Student: An arginine sits near two isoleucines on the strands of this site. It belongs to our target, a DUF2147 domain-containing protein: MRKLKLAAAVLLSGLSSLVFAQDISGIWQNIDDKTGSSKALIEIRKDSNGAYIGKIIKVTPRPGYTPKETCVNCPPPYTNKPILGLDVLTGLQHDKDLDYKGGKIIDPLSGKIYSMKAKLSPNGKRLQLRGYVGVSALGRTQIWIRQE

The starting minibinder is: QEPPNATPDDRNNERLFQVLKERQYARANAKLAELGRPGLAASFRATEDLDYEDRVAVLVALGVSQADAEAVVNAHYGDEGLDELYARFDQ

Backbone model:
């Protein structure tokens, strides 16, 4: 009878590992959907309210693209902010399972702000992001690839 | 403008996006055919770099109703099969 309680403790430790694999905090590559190369690095962290914020920490020049340095077309509070260090993803919250909702994402080139939702892949290495207009008009899929 | 030094991960990501895009256009083309407009498939593909609203507006300019244009673009961006697709590329 004394040995059976050890097995239960090991199973609880395994469940804790699975919970950490579902967290979207980390460093993510914003992938160019034509070349598969990283366009930018985004750091996702959870704020004190439990919402996720994604900050641009690196921008990679690409053929045919000269990165802008500031958010010149952007509404408040983004107006004329540096793009490097910009919180482009805000307000994202875990929904259920691997789903996240309630976020906003800004395109720093156009200044457009979209509502957004996201889905984490089962292995935790890919984040699918969907921008939408209004309540249900889904737009372009972005795929971010976990770097850390 | 030099092609980047593509890594094995870059090539895998490119393949993933190619499969994703082909599945997206297959859904859009099926919706266009349902609407009696299969001949618009190439015109819709030409809008690939536009955002949602502009892709809808192009279809409307080509004679598709607003509601039907939205149905095509919504089908294109659908979530069907994404988990299976990711599993194939997460080696």
């Amino acid at each position: 009878m004394r040995k059976l309680k050890l097995a239960a403790a090991v199973l609880l430790s395994g469940l804790s590992s699975l919970v950490f694999a579902q967290d979207i905090s980390g460093i993510w590559q914003n992938i160019d959907d034509k070349t598969g190369s990283s366009k930018a690095l985004i750091e996702i962290r959870k704020d004190s309210n439990g919402a996720y914020i994604g900050k641009i920490i690196k921008v990679t020049p690409r053929p045919g693209y000269t990165p802008k340095e500031t958010c010149v077309n952007c509404p408040p509070p983004y107006t004329n902010k540096p793009i490097l260090g910009l919180d482009v993803l805000t307000g994202l919250q875990h929904d259920k399972d691997l789903d996240y909702k309630g976020g906003k994402i800004i395109d720093p080139l156009s200044g457009k702000i979209y509502s957004m939702k996201a889905k984490l892949s089962p292995n935790g290495k890919r984040l699918q992001l969907r921008g939408y207009v209004g309540v249900s008009a889904l737009g372009r899929t972005q795929i971010w690839i976990r770097q850390e | 403008q030099e092609p980047p030094n593509a890594t094995p991960d870059d090539r895998n990501n490119e393949r993933l996006f190619q499969v994703l895009k082909e599945r997206q256009y297959a859904r859009a083309n099926a919706k266009l055919a349902e609407l009696g407009r299969p001949g618009l498939a190439a015109s819709f593909r030409a809008t690939e770099d536009l955002d949602y609203e502009d892709r809808v507006a192009v279809l409307v300019a080509l004679g598709v109703s607003q509601a039907d244009a939205e149905a095509v673009v919504n089908a294109h961006y659908g979530d069907e099969g994404l988990d299976e697709l990711y599993a194939r590329f997460d080696q």

How do they meet?

Tutor: These structures and outcomes are all computed, and none is measured. That target residue, Arg126, meets the binder's first helix and C-terminal end. Nearby, binder Phe17 rests on target Ile31 and Ile143, while binder Tyr52 and Tyr77 lie along target Leu138 to Arg140. Every swap is in the binder and is compared with the best design so far.

Student: Does Y86N raise, lower or preserve binding?

Tutor: It is predicted to preserve it. In binder helix 5, Tyr86 touches target Ser121, Arg126 and Ile143, while asparagine keeps only Ser121. A new salt bridge from binder Lys21 to target Asp33 may compensate. The starting design stays.

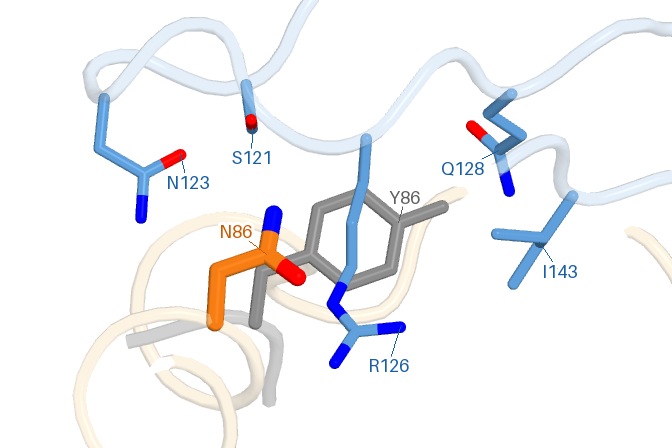
Y86N near target Ser121, Arg126 and Ile143, with the old side chain gray, the new one orange and target residues blue. Each close-up shows one of several predicted models, with close polar atoms joined by dashes; a bond that most other predictions lack is treated as absent in the text.

Student: How does D10E/E14R alter recognition of the target?

Tutor: Predicted recognition improves, and both helix 1 swaps carry forward. The longer binder Glu10 still touches target Gly36 and Ser37 and adds a hydrogen bond to the serine. Binder Arg14 keeps target Thr35 and also reaches Lys34. Together they may hold this loop better, but neither can be credited alone.

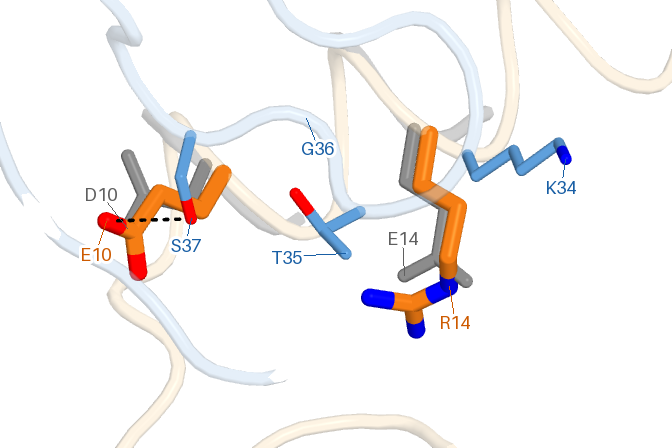
D10E/E14R beside target Lys34, Thr35, Gly36 and Ser37.

Student: Is Y52L a better binder, a worse one, or equivalent?

Tutor: A better binder in the model, so it is kept. In helix 3, binder Tyr52 by now touches only target Ala137, whereas leucine settles against target Leu138 and Gly139. Binder Val56 also reaches that leucine, and binder Glu53 pairs with target Lys112, though some contacts elsewhere go. A compact hydrophobic side chain may fit this strand more closely.

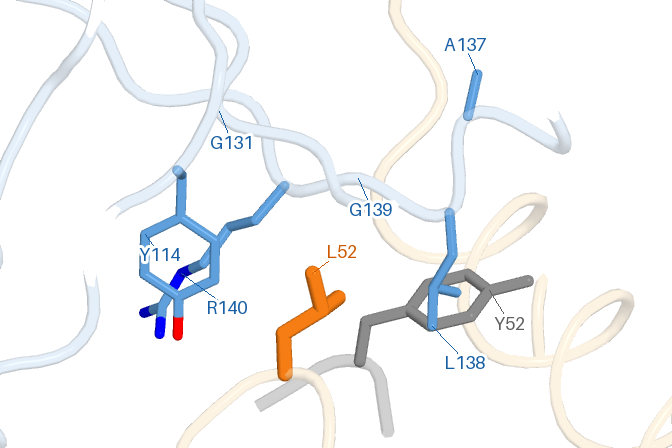
Y52L near target Ala137, Leu138 and Gly139.

Student: Does D51N/Y77Q leave binding unchanged?

Tutor: No, predicted binding goes down, and both are dropped. Neutral Asn51, in a binder loop, loses the aspartate's salt bridge to target Lys112. In binder helix 4, Gln77 keeps the backbone hydrogen bonds to target Arg130 and Thr141 but loses the ring's packing against Gly139 and Arg140. Either loss could matter.

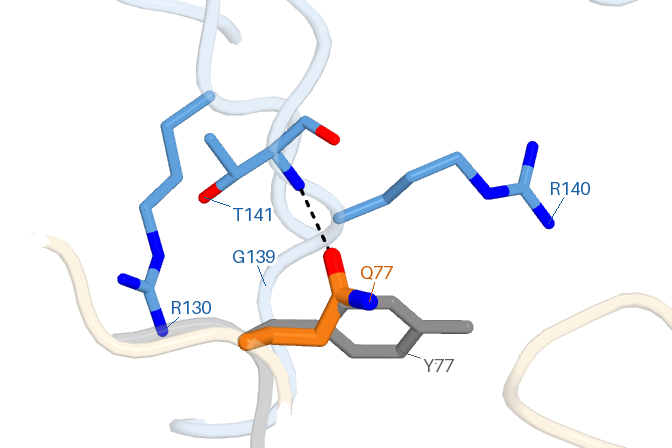
Y77Q near target Arg130, Gly139, Arg140 and Thr141.

Student: Does D83E improve binding, or is it a liability?

Tutor: Neither; it is computed to be neutral. In helix 5, a salt bridge to target Lys119 gives way to contact with target Pro122, apparently an even trade. The binder keeps Asp83.

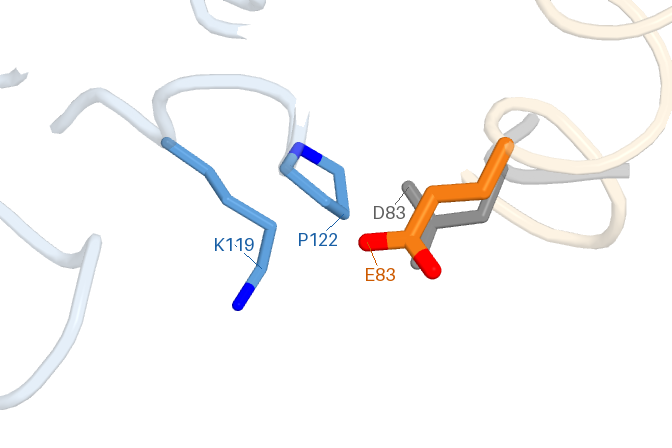
D83E beside target Lys119 and Pro122.

Student: Is binding raised, lowered or preserved by D90E?

Tutor: Preserved, by prediction. Either acid in the binder's tail hydrogen-bonds to target Asn123 and pairs with Arg126, so the extra length seems to add little. The binder keeps Asp90.

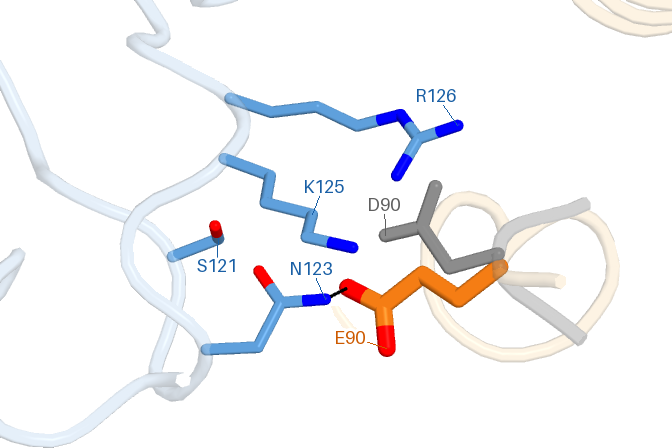
D90E near target Asn123, Lys125 and Arg126.

Student: What does R14M do to recognition?

Tutor: Modelled recognition is unchanged. Methionine loses the hydrogen bond to the backbone of target Lys34 but still lies against Lys34 and Thr35. This suggests that a long side chain can serve without a charge. The binder keeps Arg14.

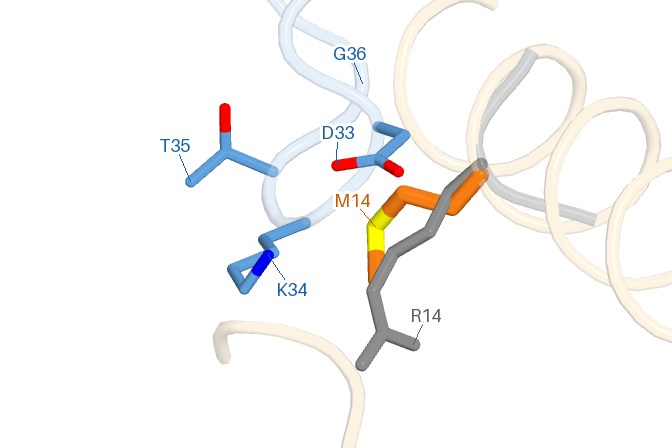
R14M beside target Lys34 and Thr35.

Student: How does D79E rate: better, worse or equivalent?

Tutor: It is predicted to be better and joins the best design so far. In the binder loop before helix 5, glutamate keeps the hydrogen bond to target Gln128 and adds packing and a salt bridge with Arg130. Its extra methylene probably supplies the reach. Binder Tyr86 also gains a hydrogen bond to target Gln128.

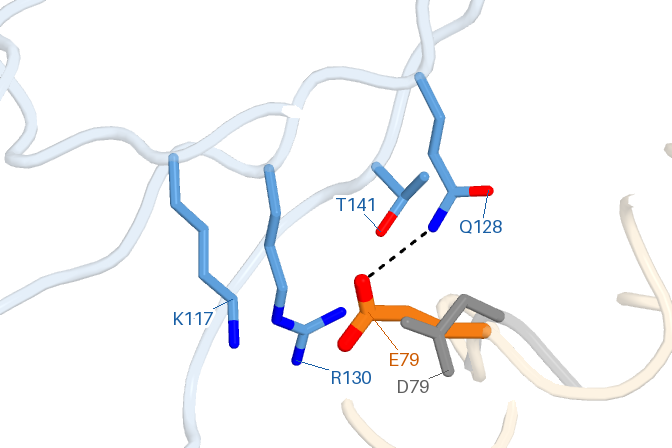
D79E near target Gln128, Arg130 and Thr141.

Student: Is binding the same after F17D/D90E?

Tutor: No, predicted binding falls sharply, and the pair is discarded. Binder Phe17 normally covers target Ile31, Asp33, Ile143 and Ile145, but this variant cannot be placed reliably, so its contacts are unknown. Since D90E alone is neutral in an earlier trial, suspicion falls on F17D, which would bring a negative charge to a hydrophobic patch beside another acid.

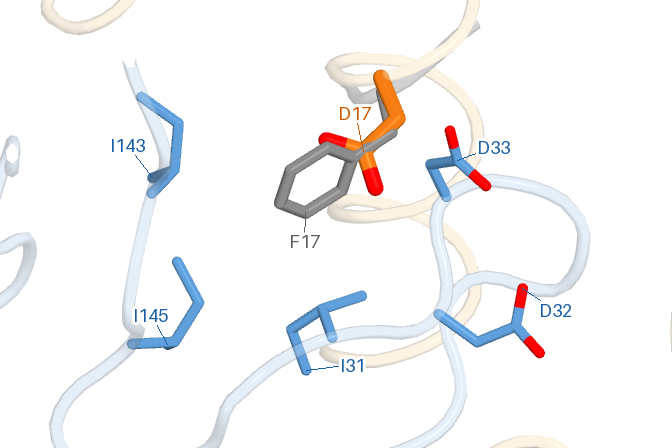
F17D near target Ile31, Asp33, Ile143 and Ile145.

Student: Is D9E a help or a liability?

Tutor: Neither, according to the prediction. Binder Asp9, in helix 1, has no lasting contact with the target. Glutamate reaches target Gln29 with a hydrogen bond, but a little packing is lost elsewhere. The swap is left out.

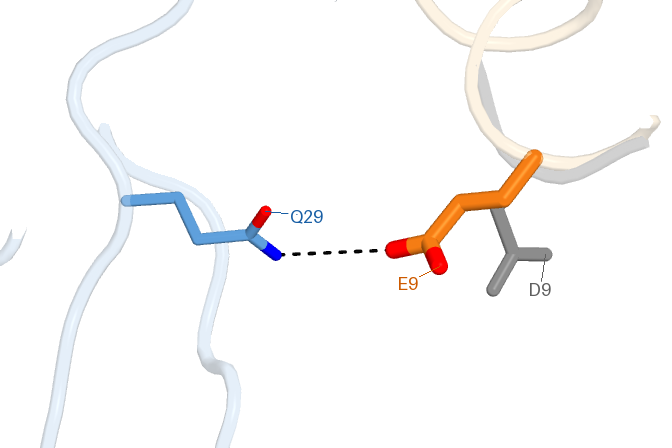
D9E beside target Gln29.

Student: Does F17W/Y77D raise, lower or preserve binding?

Tutor: It lowers predicted binding greatly, so neither is kept. Binder Trp17 touches target Asp33 and Ile143 but loses Ile31 and Ile145. Binder Asp77 still meets target Arg140 but loses Gly139 and the backbone hydrogen bonds to Arg130 and Thr141. The larger ring may fit poorly, or the acid may unseat helix 4; this trial cannot separate them.

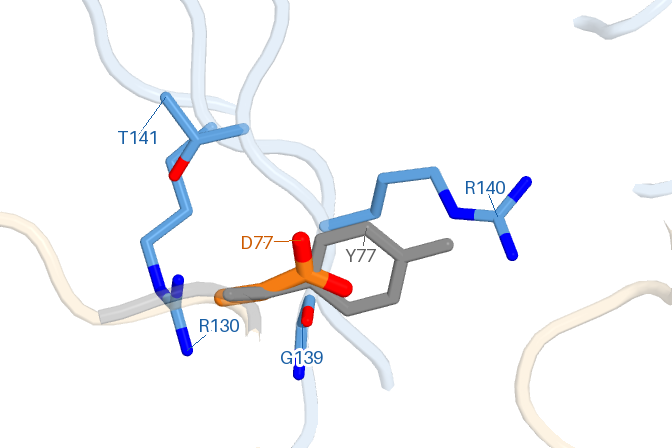
Y77D near target Arg130, Gly139, Arg140 and Thr141.

Student: How does L16F change recognition?

Tutor: Computed recognition improves greatly, and the swap carries forward. Binder Leu16, in helix 1, only grazes target Arg126 and Ile145, while phenylalanine rests against Arg126 and Ile143. An aromatic face plausibly suits both the arginine's flat charged group and the isoleucine's hydrocarbon. Binder Glu79 also gains a hydrogen bond to target Thr141.

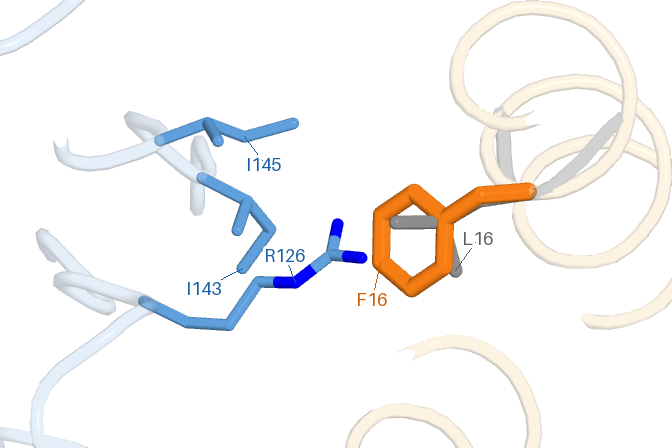
L16F beside target Arg126, Ile143 and Ile145.

Student: Is D83V better, worse or equivalent?

Tutor: Equivalent in the model. Valine keeps the contact with target Pro122 and gives up the salt bridge to Lys119. As with D83E, that bridge looks dispensable. The binder retains Asp83.

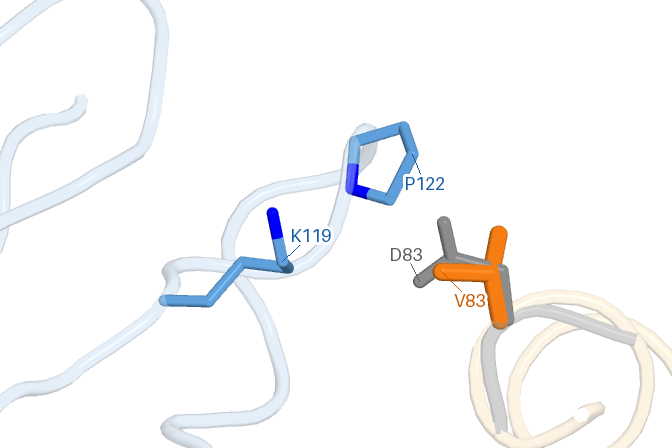
D83V beside target Lys119 and Pro122.

Student: Does Y86N, made on the best design so far, leave binding unchanged?

Tutor: No, this time predicted binding goes down, so the tyrosine stays. Asparagine touches only target Arg126, losing Ser121, Ile143 and a hydrogen bond to Gln128. The starting design lacks that bond, so the tyrosine may now have more to lose. A swap's effect can depend on the design around it.

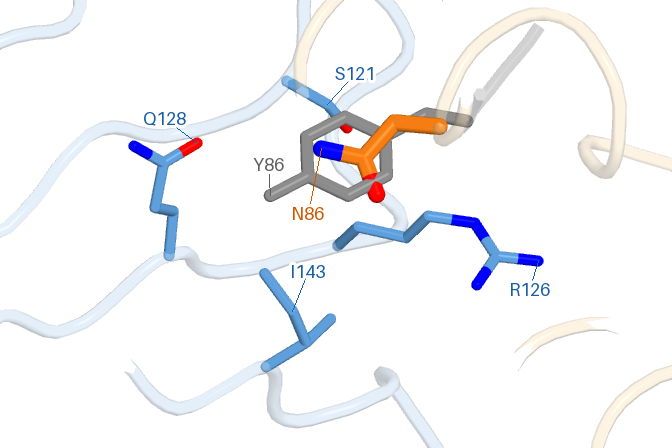
Y86N near target Ser121, Arg126, Gln128 and Ile143.

Student: Does K21G help binding or hinder it?

Tutor: Neither; the prediction is neutral. Glycine removes the salt bridge from binder helix 1 to target Asp33, perhaps cheaply because water competes well for such charges. The binder keeps Lys21.

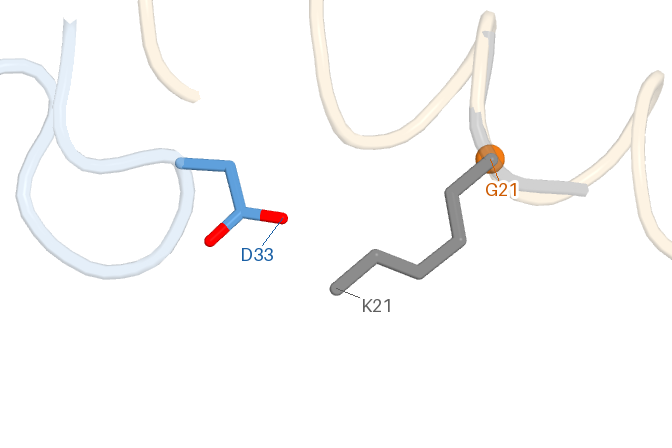
K21G near target Asp33.

Student: And does Y86E raise, lower or preserve binding?

Tutor: It is expected to lower it and is not kept. Glutamate still touches target Arg126 and hydrogen-bonds to Gln128, but loses Ser121 and Ile143, as asparagine does here. In this design, polar contacts seem unable to replace the ring's packing.

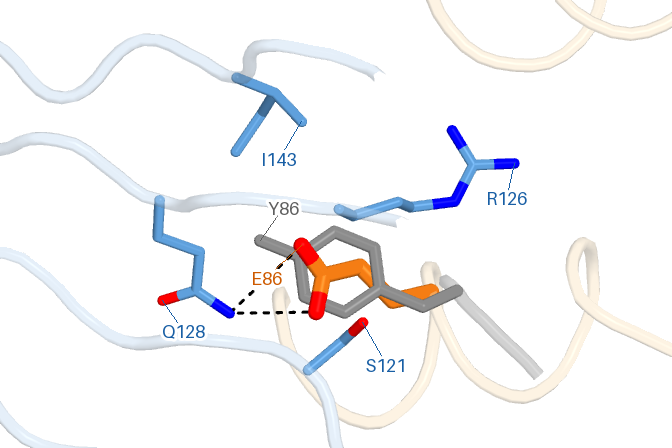
Y86E near target Ser121, Arg126, Gln128 and Ile143.

Student: Which design ranks highest overall?

Tutor: The one carrying D10E/E14R/L16F/Y52L/D79E, which has a confidently modelled interface and is predicted to bind far better than the start: QEPPNATPDERNNRRFFQVLKERQYARANAKLAELGRPGLAASFRATEDLDLEDRVAVLVALGVSQADAEAVVNAHYGEEGLDELYARFDQ

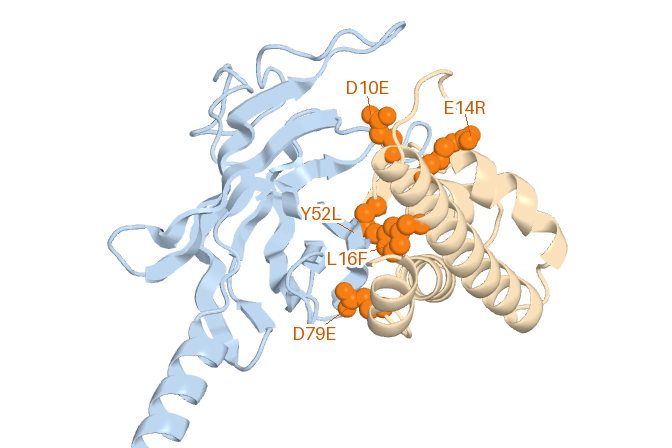
The whole final complex, with the target pale blue, the binder pale orange and side chains that differ from the start as orange spheres.

Student: What does this target want from a binder?

Tutor: The predictions favor aromatic rings over target Arg126 and the neighboring isoleucines, supplied by binder Phe16, Phe17 and Tyr86. They also favor a compact leucine at binder position 52 against target Leu138, and glutamate at binder position 79 near target Gln128 and Thr141. Binder Glu10 and Arg14 help as a pair along the target's Lys34 to Ser37 loop, though methionine can replace that arginine.

Binder Tyr77 and Asp51 look worth keeping, as does Phe17, although the evidence for each comes from paired swaps. The predictions argue against aspartate or tryptophan at binder position 17, and against trading the tyrosines at 77 or 86 for smaller polar side chains in this design. The swaps tried singly at binder positions 9, 21, 83 and 90 change little, so gaining a hydrogen bond or losing a salt bridge need not move predicted binding.